# Substitutions in a minibinder against ribonuclease VapC

The target was ribonuclease VapC from Enterobacterales.

Target sequence: MKKTWMLDTNICSFIMREQPEAVLTRLEQAVLRGHRIVISAITWSEISLAAQAAAPATQQLAEAFAARLDAILPWDRLAVDAATEIKVALRMAGHAIAAGAVLVTNNTREFERVPGLMLEDWVK

Starting binder sequence: MSDEERKESRKRFLLPLLEVLIEEASRPGVRVSDAEYRRLLAWADRLPEADAREARRRIRRAYRASQ

Modelled complex:
């Protein structure tokens, strides 16, 4: 069984900067099982914008991180259609559903009532 | 799974990120604070021993040169 894990912006930041043990444990388990690790193009946009405003090494960190992902998934018609059927505030949730991915976030209370959305909190 | 298998899987993301930080710390004119030095060493210790040993060597060299 091959899962796709879509990381949100906060989880990406944890991986690049703080590496709490819980996040590392779940990430290594996903890698060991051969699962796909991806982000939304929306998440990449947020990471890229933050990196441009920071120290020079931050851009290099973002690129090194992105190079190790299985994919940066485009904001395509399927993602847009799914997000339209879910409130605009939950665009990332719609993308995870469209991709057949588990949304990885430390803010599960915002998402737990979304039908069809698979969630995990790797921080807790 | 063994601790070494877990640490080996960590290389996918952690080693490339640590290499960026070590390269930045090694640039001429860059100062490496004691706090950053300790942070980099802690990061290296999360890697398999062979990678950790090499990373620690590079981190120590960069720190000494920055003083």
């Amino acid at each position: 069984m091959k899962k796709t894990w879509m990381l949100d912006t906060n989880i990406c930041s944890f991986i690049m900067r703080e590496q709490p043990e819980a996040v590392l444990t779940r990430l290594e388990q996903a890698v060991l099982r051969g699962h796909r690790i991806v982000i939304s193009a929306i998440t990449w946009s947020e990471i890229s914008l933050a990196a441009q405003a920071a120290a020079p090494a931050t851009q290099q960190l973002a690129e090194a991180f992105a190079a190790r992902l299985d994919a940066i998934l485009p904001w395509d018609r399927l993602a847009v259609d799914a997000a339209t059927e879910i409130k605009v505030a939950l665009r990332m949730a719609g993308h995870a559903i469209a991709a057949g991915a588990v949304l990885v976030t430390n803010n599960t209370r915002e998402f737990e009532r979304v039908p069809g959305l698979m969630l995990e909190d790797w921080v807790k | 799974m063994s601790d070494e298998e877990r640490k080996e899987s960590r290389k996918r993301f952690l080693l490339p990120l640590l290499e960026v930080l070590i390269e930045e710390a090694s640039r001429p004119g860059v100062r490496v604070s004691d706090a950053e030095y300790r942070r980099l060493l802690a990061w290296a210790d999360r890697l398999p021993e062979a990678d950790a040993r090499e990373a620690r060597r590079r981190i120590r060299r960069a720190y000494r040169a920055s003083q």

All structures and binding outcomes described here were predicted by computation, and none was measured.

## 1. Pro16Leu

Pro16, in the binder's first helix, rested against target Arg68. Replacing it with leucine gave far lower predicted affinity than the parent, meaning the best design so far, and the starting sequence was kept. The variant could not be placed on the target with confidence. Proline's compact ring, or its effect on the shape of the helix, may have mattered here.

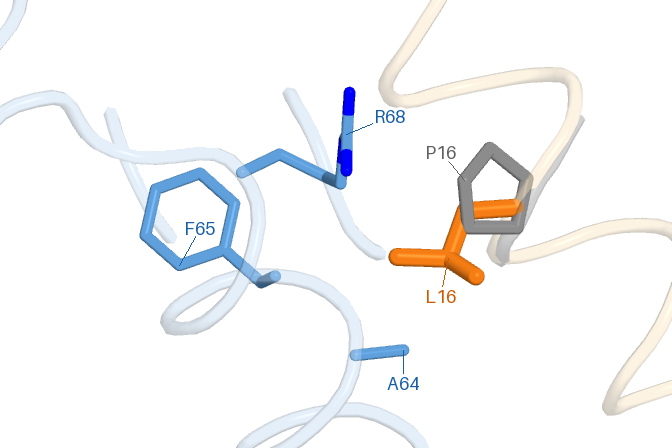
Pro16Leu overlaid on the parent's pose, with the old side chain in gray, the new one in orange and target Ala64, Phe65 and Arg68 in blue. Dashes in these pictures mark polar contacts in a single prediction; the text follows the consensus of the predictions, so the two can differ.

## 2. Glu5Leu

Binder Glu5, early in helix 1, only grazed target Leu32. Predicted affinity was essentially unchanged with leucine, and the parent stayed. The new side chain also just brushed Leu32, which suggested a position too peripheral for added hydrophobicity to pay.

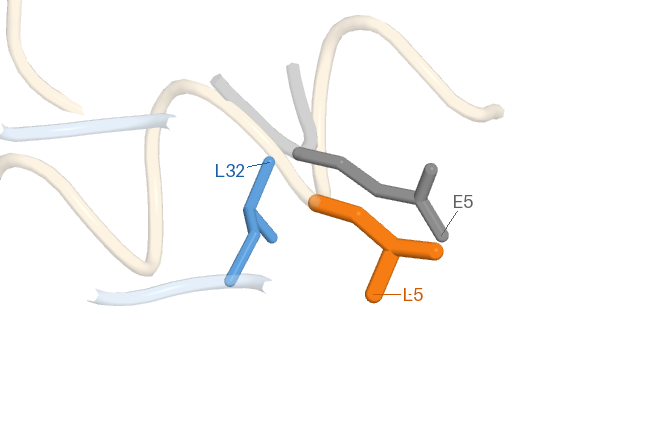
Glu5Leu beside target Leu32.

## 3. Arg12Gln

Arg12 in binder helix 1 lay against target Val31 and Arg68, hydrogen-bonded to the Arg68 backbone and formed a salt bridge with Asp70. With glutamine, predicted affinity fell sharply, and the variant was dropped. No reliable binding mode emerged. Being shorter and neutral, glutamine could not supply the salt bridge, a likely part of the cost.

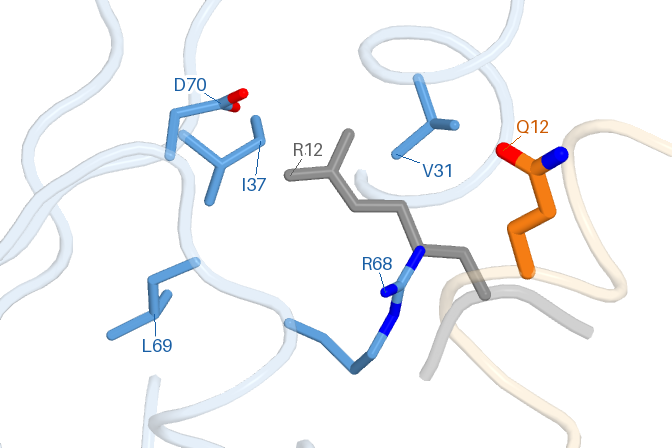
Arg12Gln with target Val31, Arg68 and Asp70.

## 4. Met1Tyr/Arg46Ser

This variant changed two binder residues. Met1, in the N-terminal loop, touched target Leu32. Arg46, in helix 2, hydrogen-bonded to the backbone of target Gln19, paired with Glu21 and leaned on Leu24. Predicted affinity rose, and the variant became the parent.

Tyr1 still touched Leu32, whereas Ser46 made no lasting contact. Binder Arg39 gained a hydrogen bond to the backbone of target Arg17, and binder Arg12 lost its packing against Arg68. Tyrosine may have covered Leu32 better, or helix 2 may have settled differently, but neither substitution was tested alone.

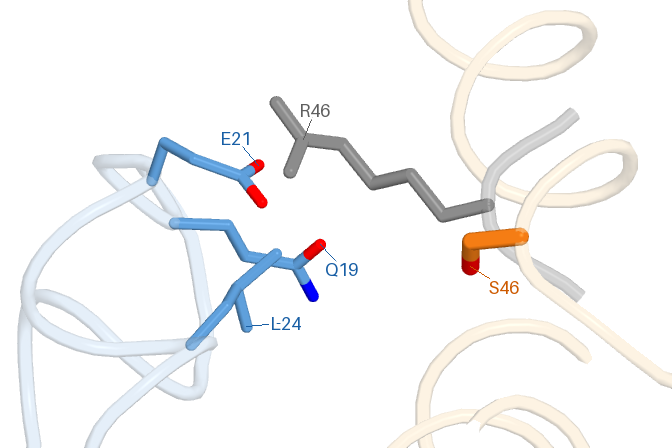
Arg46Ser with target Gln19, Glu21 and Leu24.

## 5. Arg6His

Histidine replaced binder Arg6, which lay against target Glu28 from helix 1 and formed a salt bridge with it. Predicted affinity was much lower, so arginine stayed. The modelled complex was too uncertain to assign contacts. Histidine, shorter and mostly uncharged, was probably a poor partner for the carboxylate.

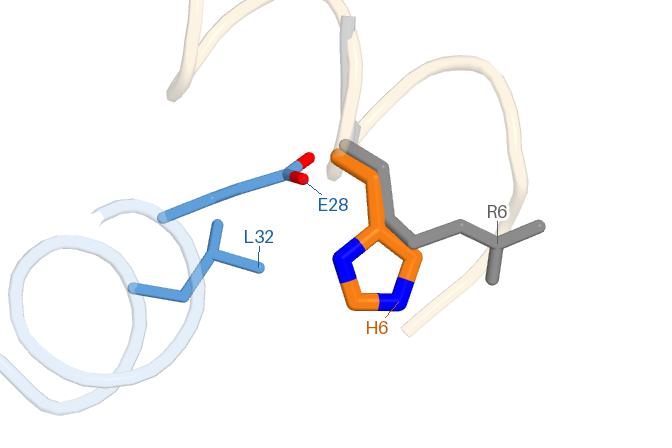
Arg6His near target Glu28 and Leu32.

## 6. Glu24Leu

Binder Glu24, late in helix 1, touched target Ala57. Leucine brought a steep fall in predicted affinity and was not kept. The variant had no dependable placement on the target. The parent's modest contact with alanine did not explain so large a loss.

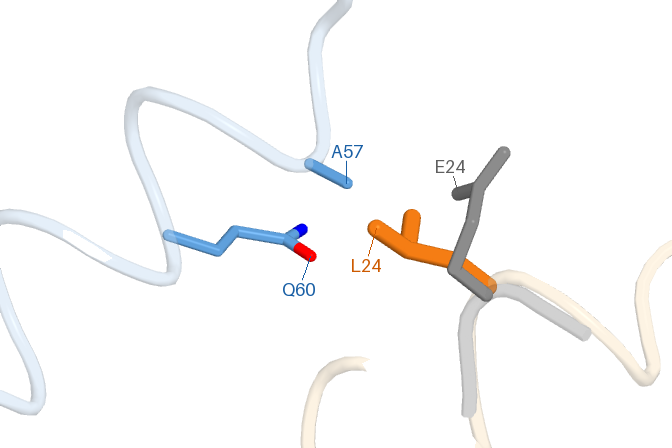
Glu24Leu superimposed on the parent's pose, with target Ala57 and Gln60.

## 7. Trp43Arg

Trp43 in binder helix 2 rested on target Gln19. Predicted affinity was higher with arginine, and this substitution was carried forward. Arg43 lay against target Glu18, formed a salt bridge with it and hydrogen-bonded to the backbone of target Arg17. Binder Arg39 lost its own bond to that backbone, while binder Leu14 gained contact with Glu18. A flexible cation seemed to suit this loop's acid and backbone carbonyls better than an indole did.

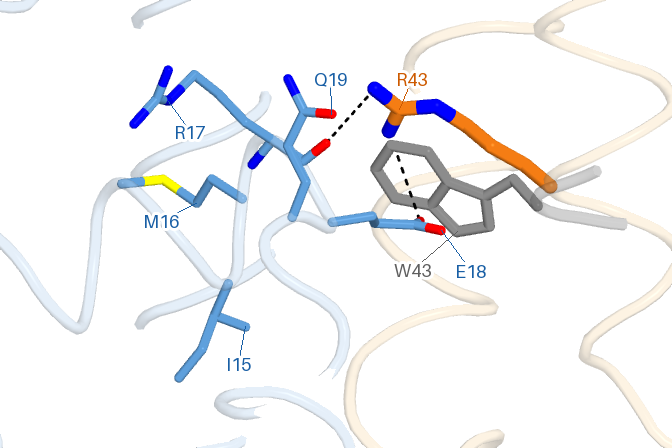
Trp43Arg with target Arg17, Glu18 and Gln19.

## 8. Ser9Ala

In the parent, helix 1 residue Ser9 sat against target Val31 and Leu32. Changing it to alanine produced a large rise in predicted affinity and a new parent. Ala9 touched both residues as well as target Glu28, while binder Arg43 lost its bond to the Arg17 backbone. Alanine favors helices and avoids burying a hydroxyl against nonpolar side chains, and either effect could have contributed.

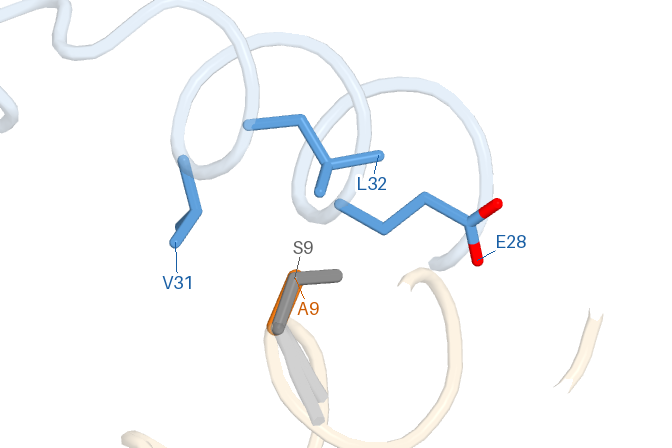
Ser9Ala facing target Glu28, Val31 and Leu32.

## 9. Phe13Asn

Binder Phe13, midway along helix 1, nestled among target Leu27, Val31, Ile37, Phe65, Arg68 and Leu69. The asparagine variant had far lower predicted affinity and was discarded. No convincing complex was obtained, presumably because a small polar amide could not fill this largely hydrophobic pocket.

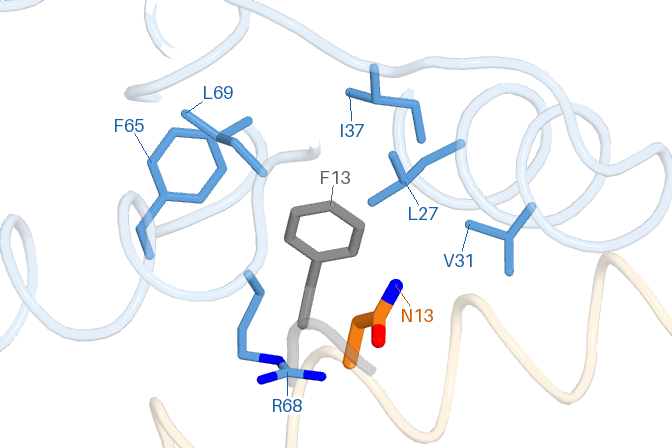
Phe13Asn overlaid on the parent's pose, among target Leu27, Ile37, Phe65 and Leu69.

## 10. Leu17Lys

One helical turn further along the binder, Leu17 contacted target Met16, Leu61 and Phe65. Predicted affinity fell steeply with lysine, and leucine was retained. Lys17 still touched Leu61, hydrogen-bonded to the Met16 backbone and formed a salt bridge with target Glu18, but left Phe65. Binder Leu14 and Arg43 also lost contacts. The new polar bonds apparently could not repay the loss of a close hydrophobic fit.

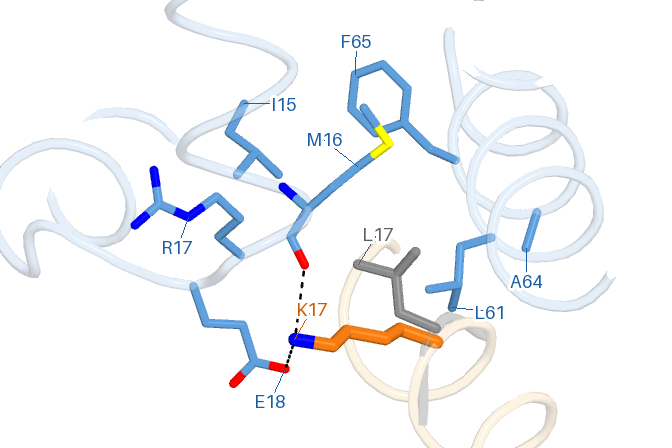
Leu17Lys with target Met16, Glu18, Leu61 and Phe65.

## 11. Leu17Tyr

Tyrosine took the place of binder Leu17 on the same patch of target Met16, Leu61 and Phe65. The result was much lower predicted affinity, leaving the parent in place. Tyr17 reached Met16 and Leu61 but not Phe65. Binder Arg12 parted from target Val31, and binder Leu14 from target Leu24, hinting that the bulky ring had shifted the helix.

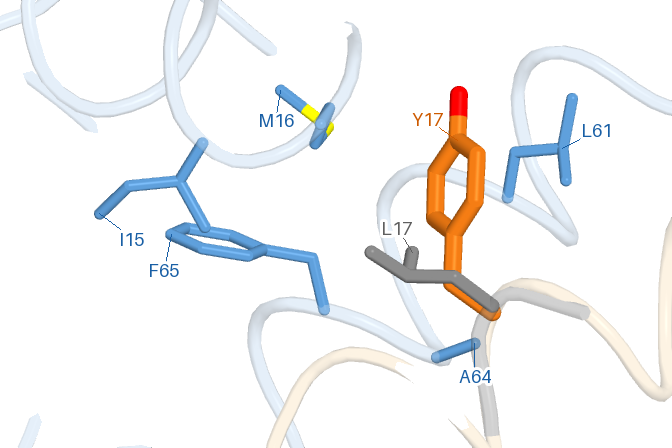
Leu17Tyr beside target Met16, Leu61 and Phe65.

## 12. Ala9Arg

Binder Ala9, tucked against target Glu28, Val31 and Leu32, was changed to arginine. Predicted affinity fell a long way, so alanine remained. Arg9 kept those neighbors and added a salt bridge to Glu28, but binder Arg12, Phe13 and Leu14 lost touch with target Val31, Leu69 and Leu24, respectively. Together with the serine comparison, this suggested that a small nonpolar residue let the helix sit closest.

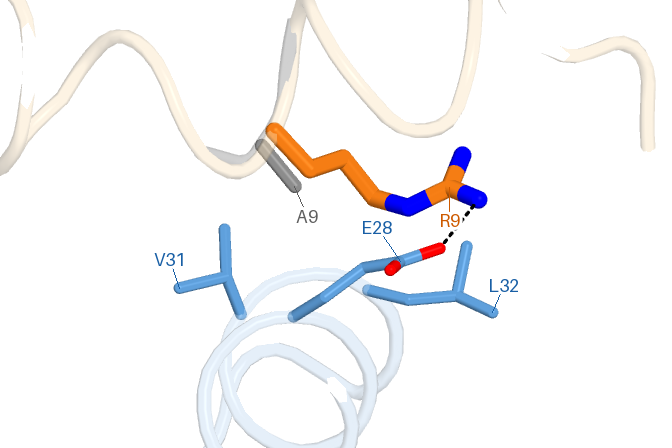
Ala9Arg with target Glu28, Val31 and Leu32.

## 13. Leu17Trp

This variant put tryptophan where binder Leu17 met target Met16, Leu61 and Phe65. Its predicted affinity was far lower, and it was set aside. Trp17 kept the same partners, yet binder Leu14 lost target Leu24 and binder Arg43 lost a hydrogen bond to the Met16 backbone. Lysine and tyrosine had also cost the Leu14 contact, so the site probably needed leucine's size and shape as well as its hydrophobicity.

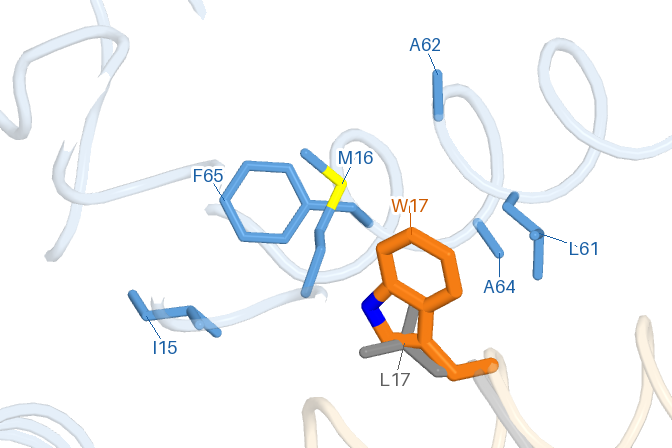
Leu17Trp among target Met16, Leu61, Ala64 and Phe65.

## 14. Arg12Asp

Aspartate reversed the charge of binder Arg12, which touched target Val31, hydrogen-bonded with Arg68 and paired with Asp70. A large fall in predicted affinity followed, and the parent stood. Asp12 kept a hydrogen bond from its backbone to Arg68 and formed a salt bridge with that residue, but Val31 and Asp70 were lost. Binder Phe13 also lost target Leu69, while binder Leu17 gained Ala64. As with glutamine, the missing reach and positive charge were the likely cause.

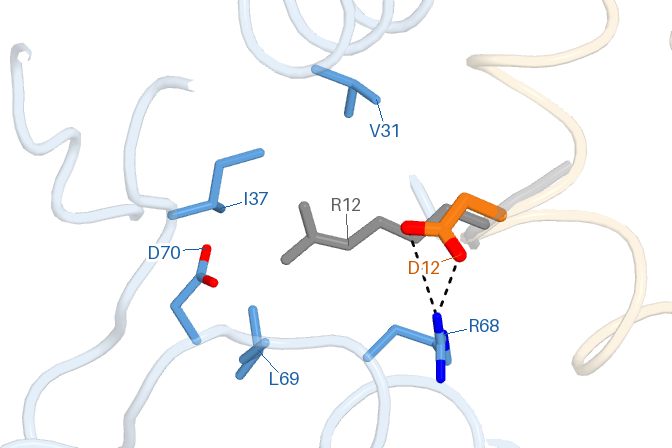
Arg12Asp near target Val31, Arg68 and Asp70.

## 15. Pro16Tyr

Binder Pro16, still against target Arg68, was exchanged for tyrosine. Predicted affinity was much lower, and proline was kept. The binder's position on the target became uncertain. Aliphatic and aromatic replacements had now both fared badly, consistent with limited room or a need for proline's backbone geometry.

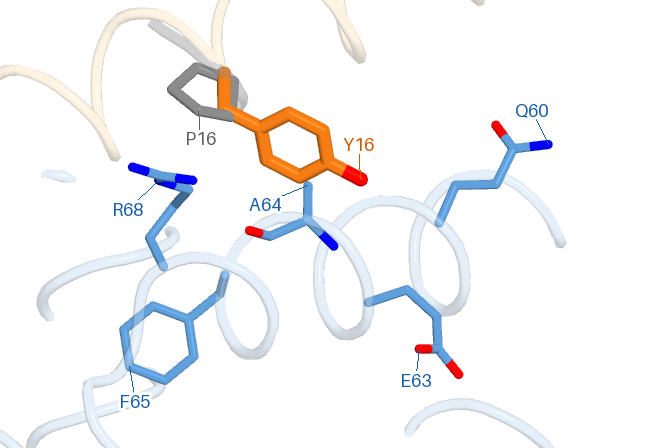
Pro16Tyr superimposed on the parent's pose, near target Ala64, Phe65 and Arg68.

## 16. Phe13Pro

Proline replaced binder Phe13 in the pocket lined by target Leu27, Ile37, Phe65 and their neighbors. Predicted affinity fell heavily, and the substitution was not adopted. No trustworthy arrangement of the chains was found. Proline removed the aromatic ring and may also have distorted helix 1, since it lacks a backbone amide hydrogen.

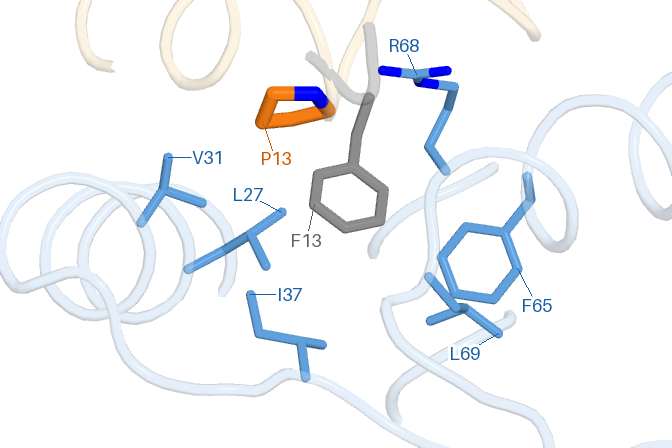
Phe13Pro overlaid on the parent's pose, with target Leu27, Val31, Ile37 and Phe65.

## 17. Val20Tyr

Val20 in binder helix 1 lay against target Gln60 and Leu61. With tyrosine, predicted affinity was lower, so valine stayed. Tyr20 held those contacts and extended to target Ala57, which binder Glu24 no longer touched. The larger ring may simply have displaced its neighbor.

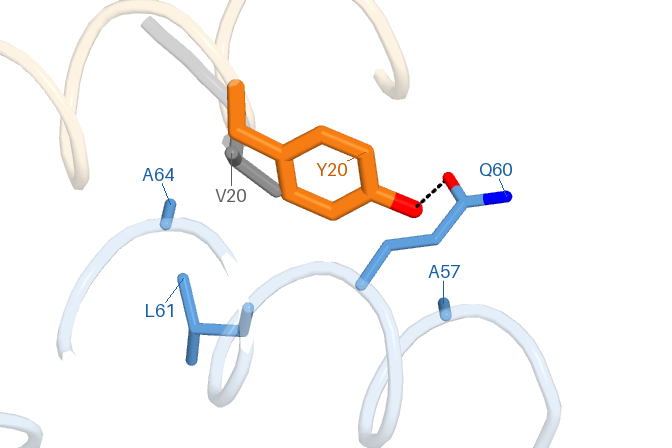
Val20Tyr with target Ala57, Gln60 and Leu61.

## 18. Phe13His

Histidine put a smaller, more polar ring in place of binder Phe13, which touched target Leu27, Val31, Ile37, Phe65, Arg68 and Leu69. Predicted affinity came out far lower, and the parent was unchanged. His13 reached only Leu27 and Arg68. Aromatic character alone thus seemed insufficient, and, as with asparagine and proline, the pocket probably missed a large hydrophobic group.

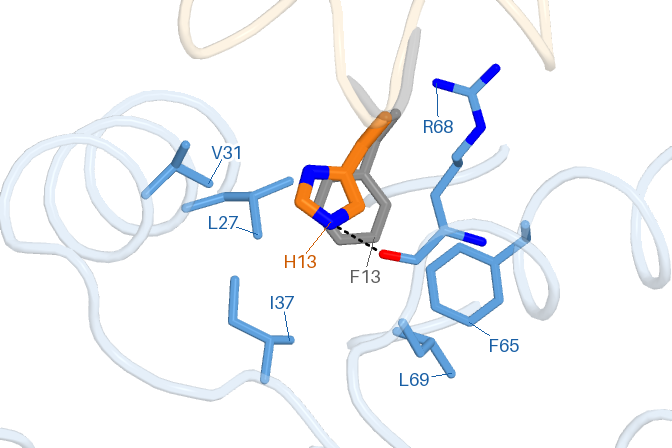
Phe13His among target Leu27, Ile37, Phe65 and Arg68.

## 19. Leu14Val

Binder Leu14, which reached from helix 1 to target Glu18 and Leu24, was shortened to valine. Predicted affinity fell, and leucine was retained. Val14 touched only Glu18, and binder Arg10 lost its hydrogen bond to target Thr25 and its packing against Glu28. Binder Arg43 switched its backbone partner from target Met16 to Arg17, and binder Arg12 regained packing against Arg68. Valine was probably too short to reach Leu24, and its β-branching is less suited to a helix.

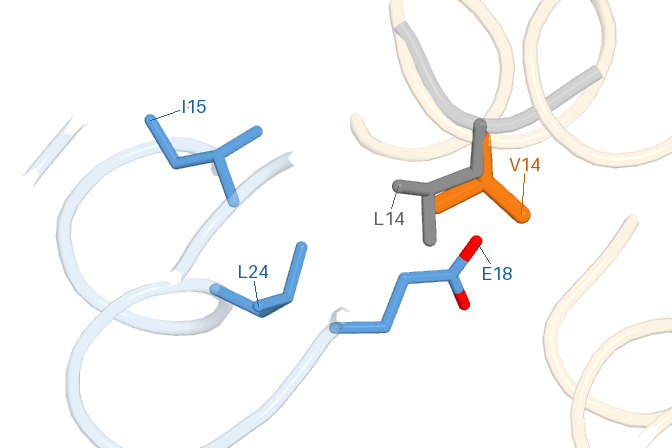
Leu14Val with target Ile15, Glu18 and Leu24.

## The best design and what the predictions favored

The best design was variant 8, carrying Met1Tyr/Ser9Ala/Trp43Arg/Arg46Ser. Its predicted affinity was far higher than that of the starting binder, and its interface was modelled with confidence.

Final binder sequence: YSDEERKEARKRFLLPLLEVLIEEASRPGVRVSDAEYRRLLARADSLPEADAREARRRIRRAYRASQ

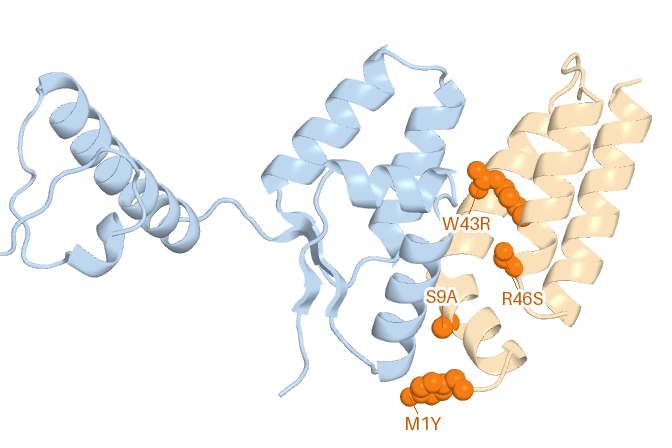
The whole final complex, with the target in pale blue, the binder in pale orange and the side chains that differ from the start as orange spheres.

The predictions favored a closely fitted nonpolar face on binder helix 1. Phe13 filled the pocket around target Leu27, Ile37 and Phe65, Leu17 covered target Met16, Leu61 and Phe65, and Leu14 reached target Leu24. Compact binder residues were preferred nearby: alanine at position 9 against Val31 and Leu32, proline at 16 against Arg68, and valine at 20 against Gln60 and Leu61.

Around that face, the predictions favored long cationic side chains opposite the target's acids, with binder Arg6 at Glu28, Arg12 at Asp70 and Arg43 at Glu18. Binder Arg10 paired with target Glu21 and Glu28 but was never varied. Glutamate was preferred to leucine at binder position 24 for unclear reasons, and Tyr1 and Ser46 were supported only as a pair.

The binder changes to avoid, by these predictions, were extra bulk at positions 9, 16, 17 and 20, smaller or polar residues at 13, shortening at 14, and loss of arginine at 6 or 12. A new salt bridge did not rescue predicted affinity when it came at the expense of the helix's hydrophobic packing.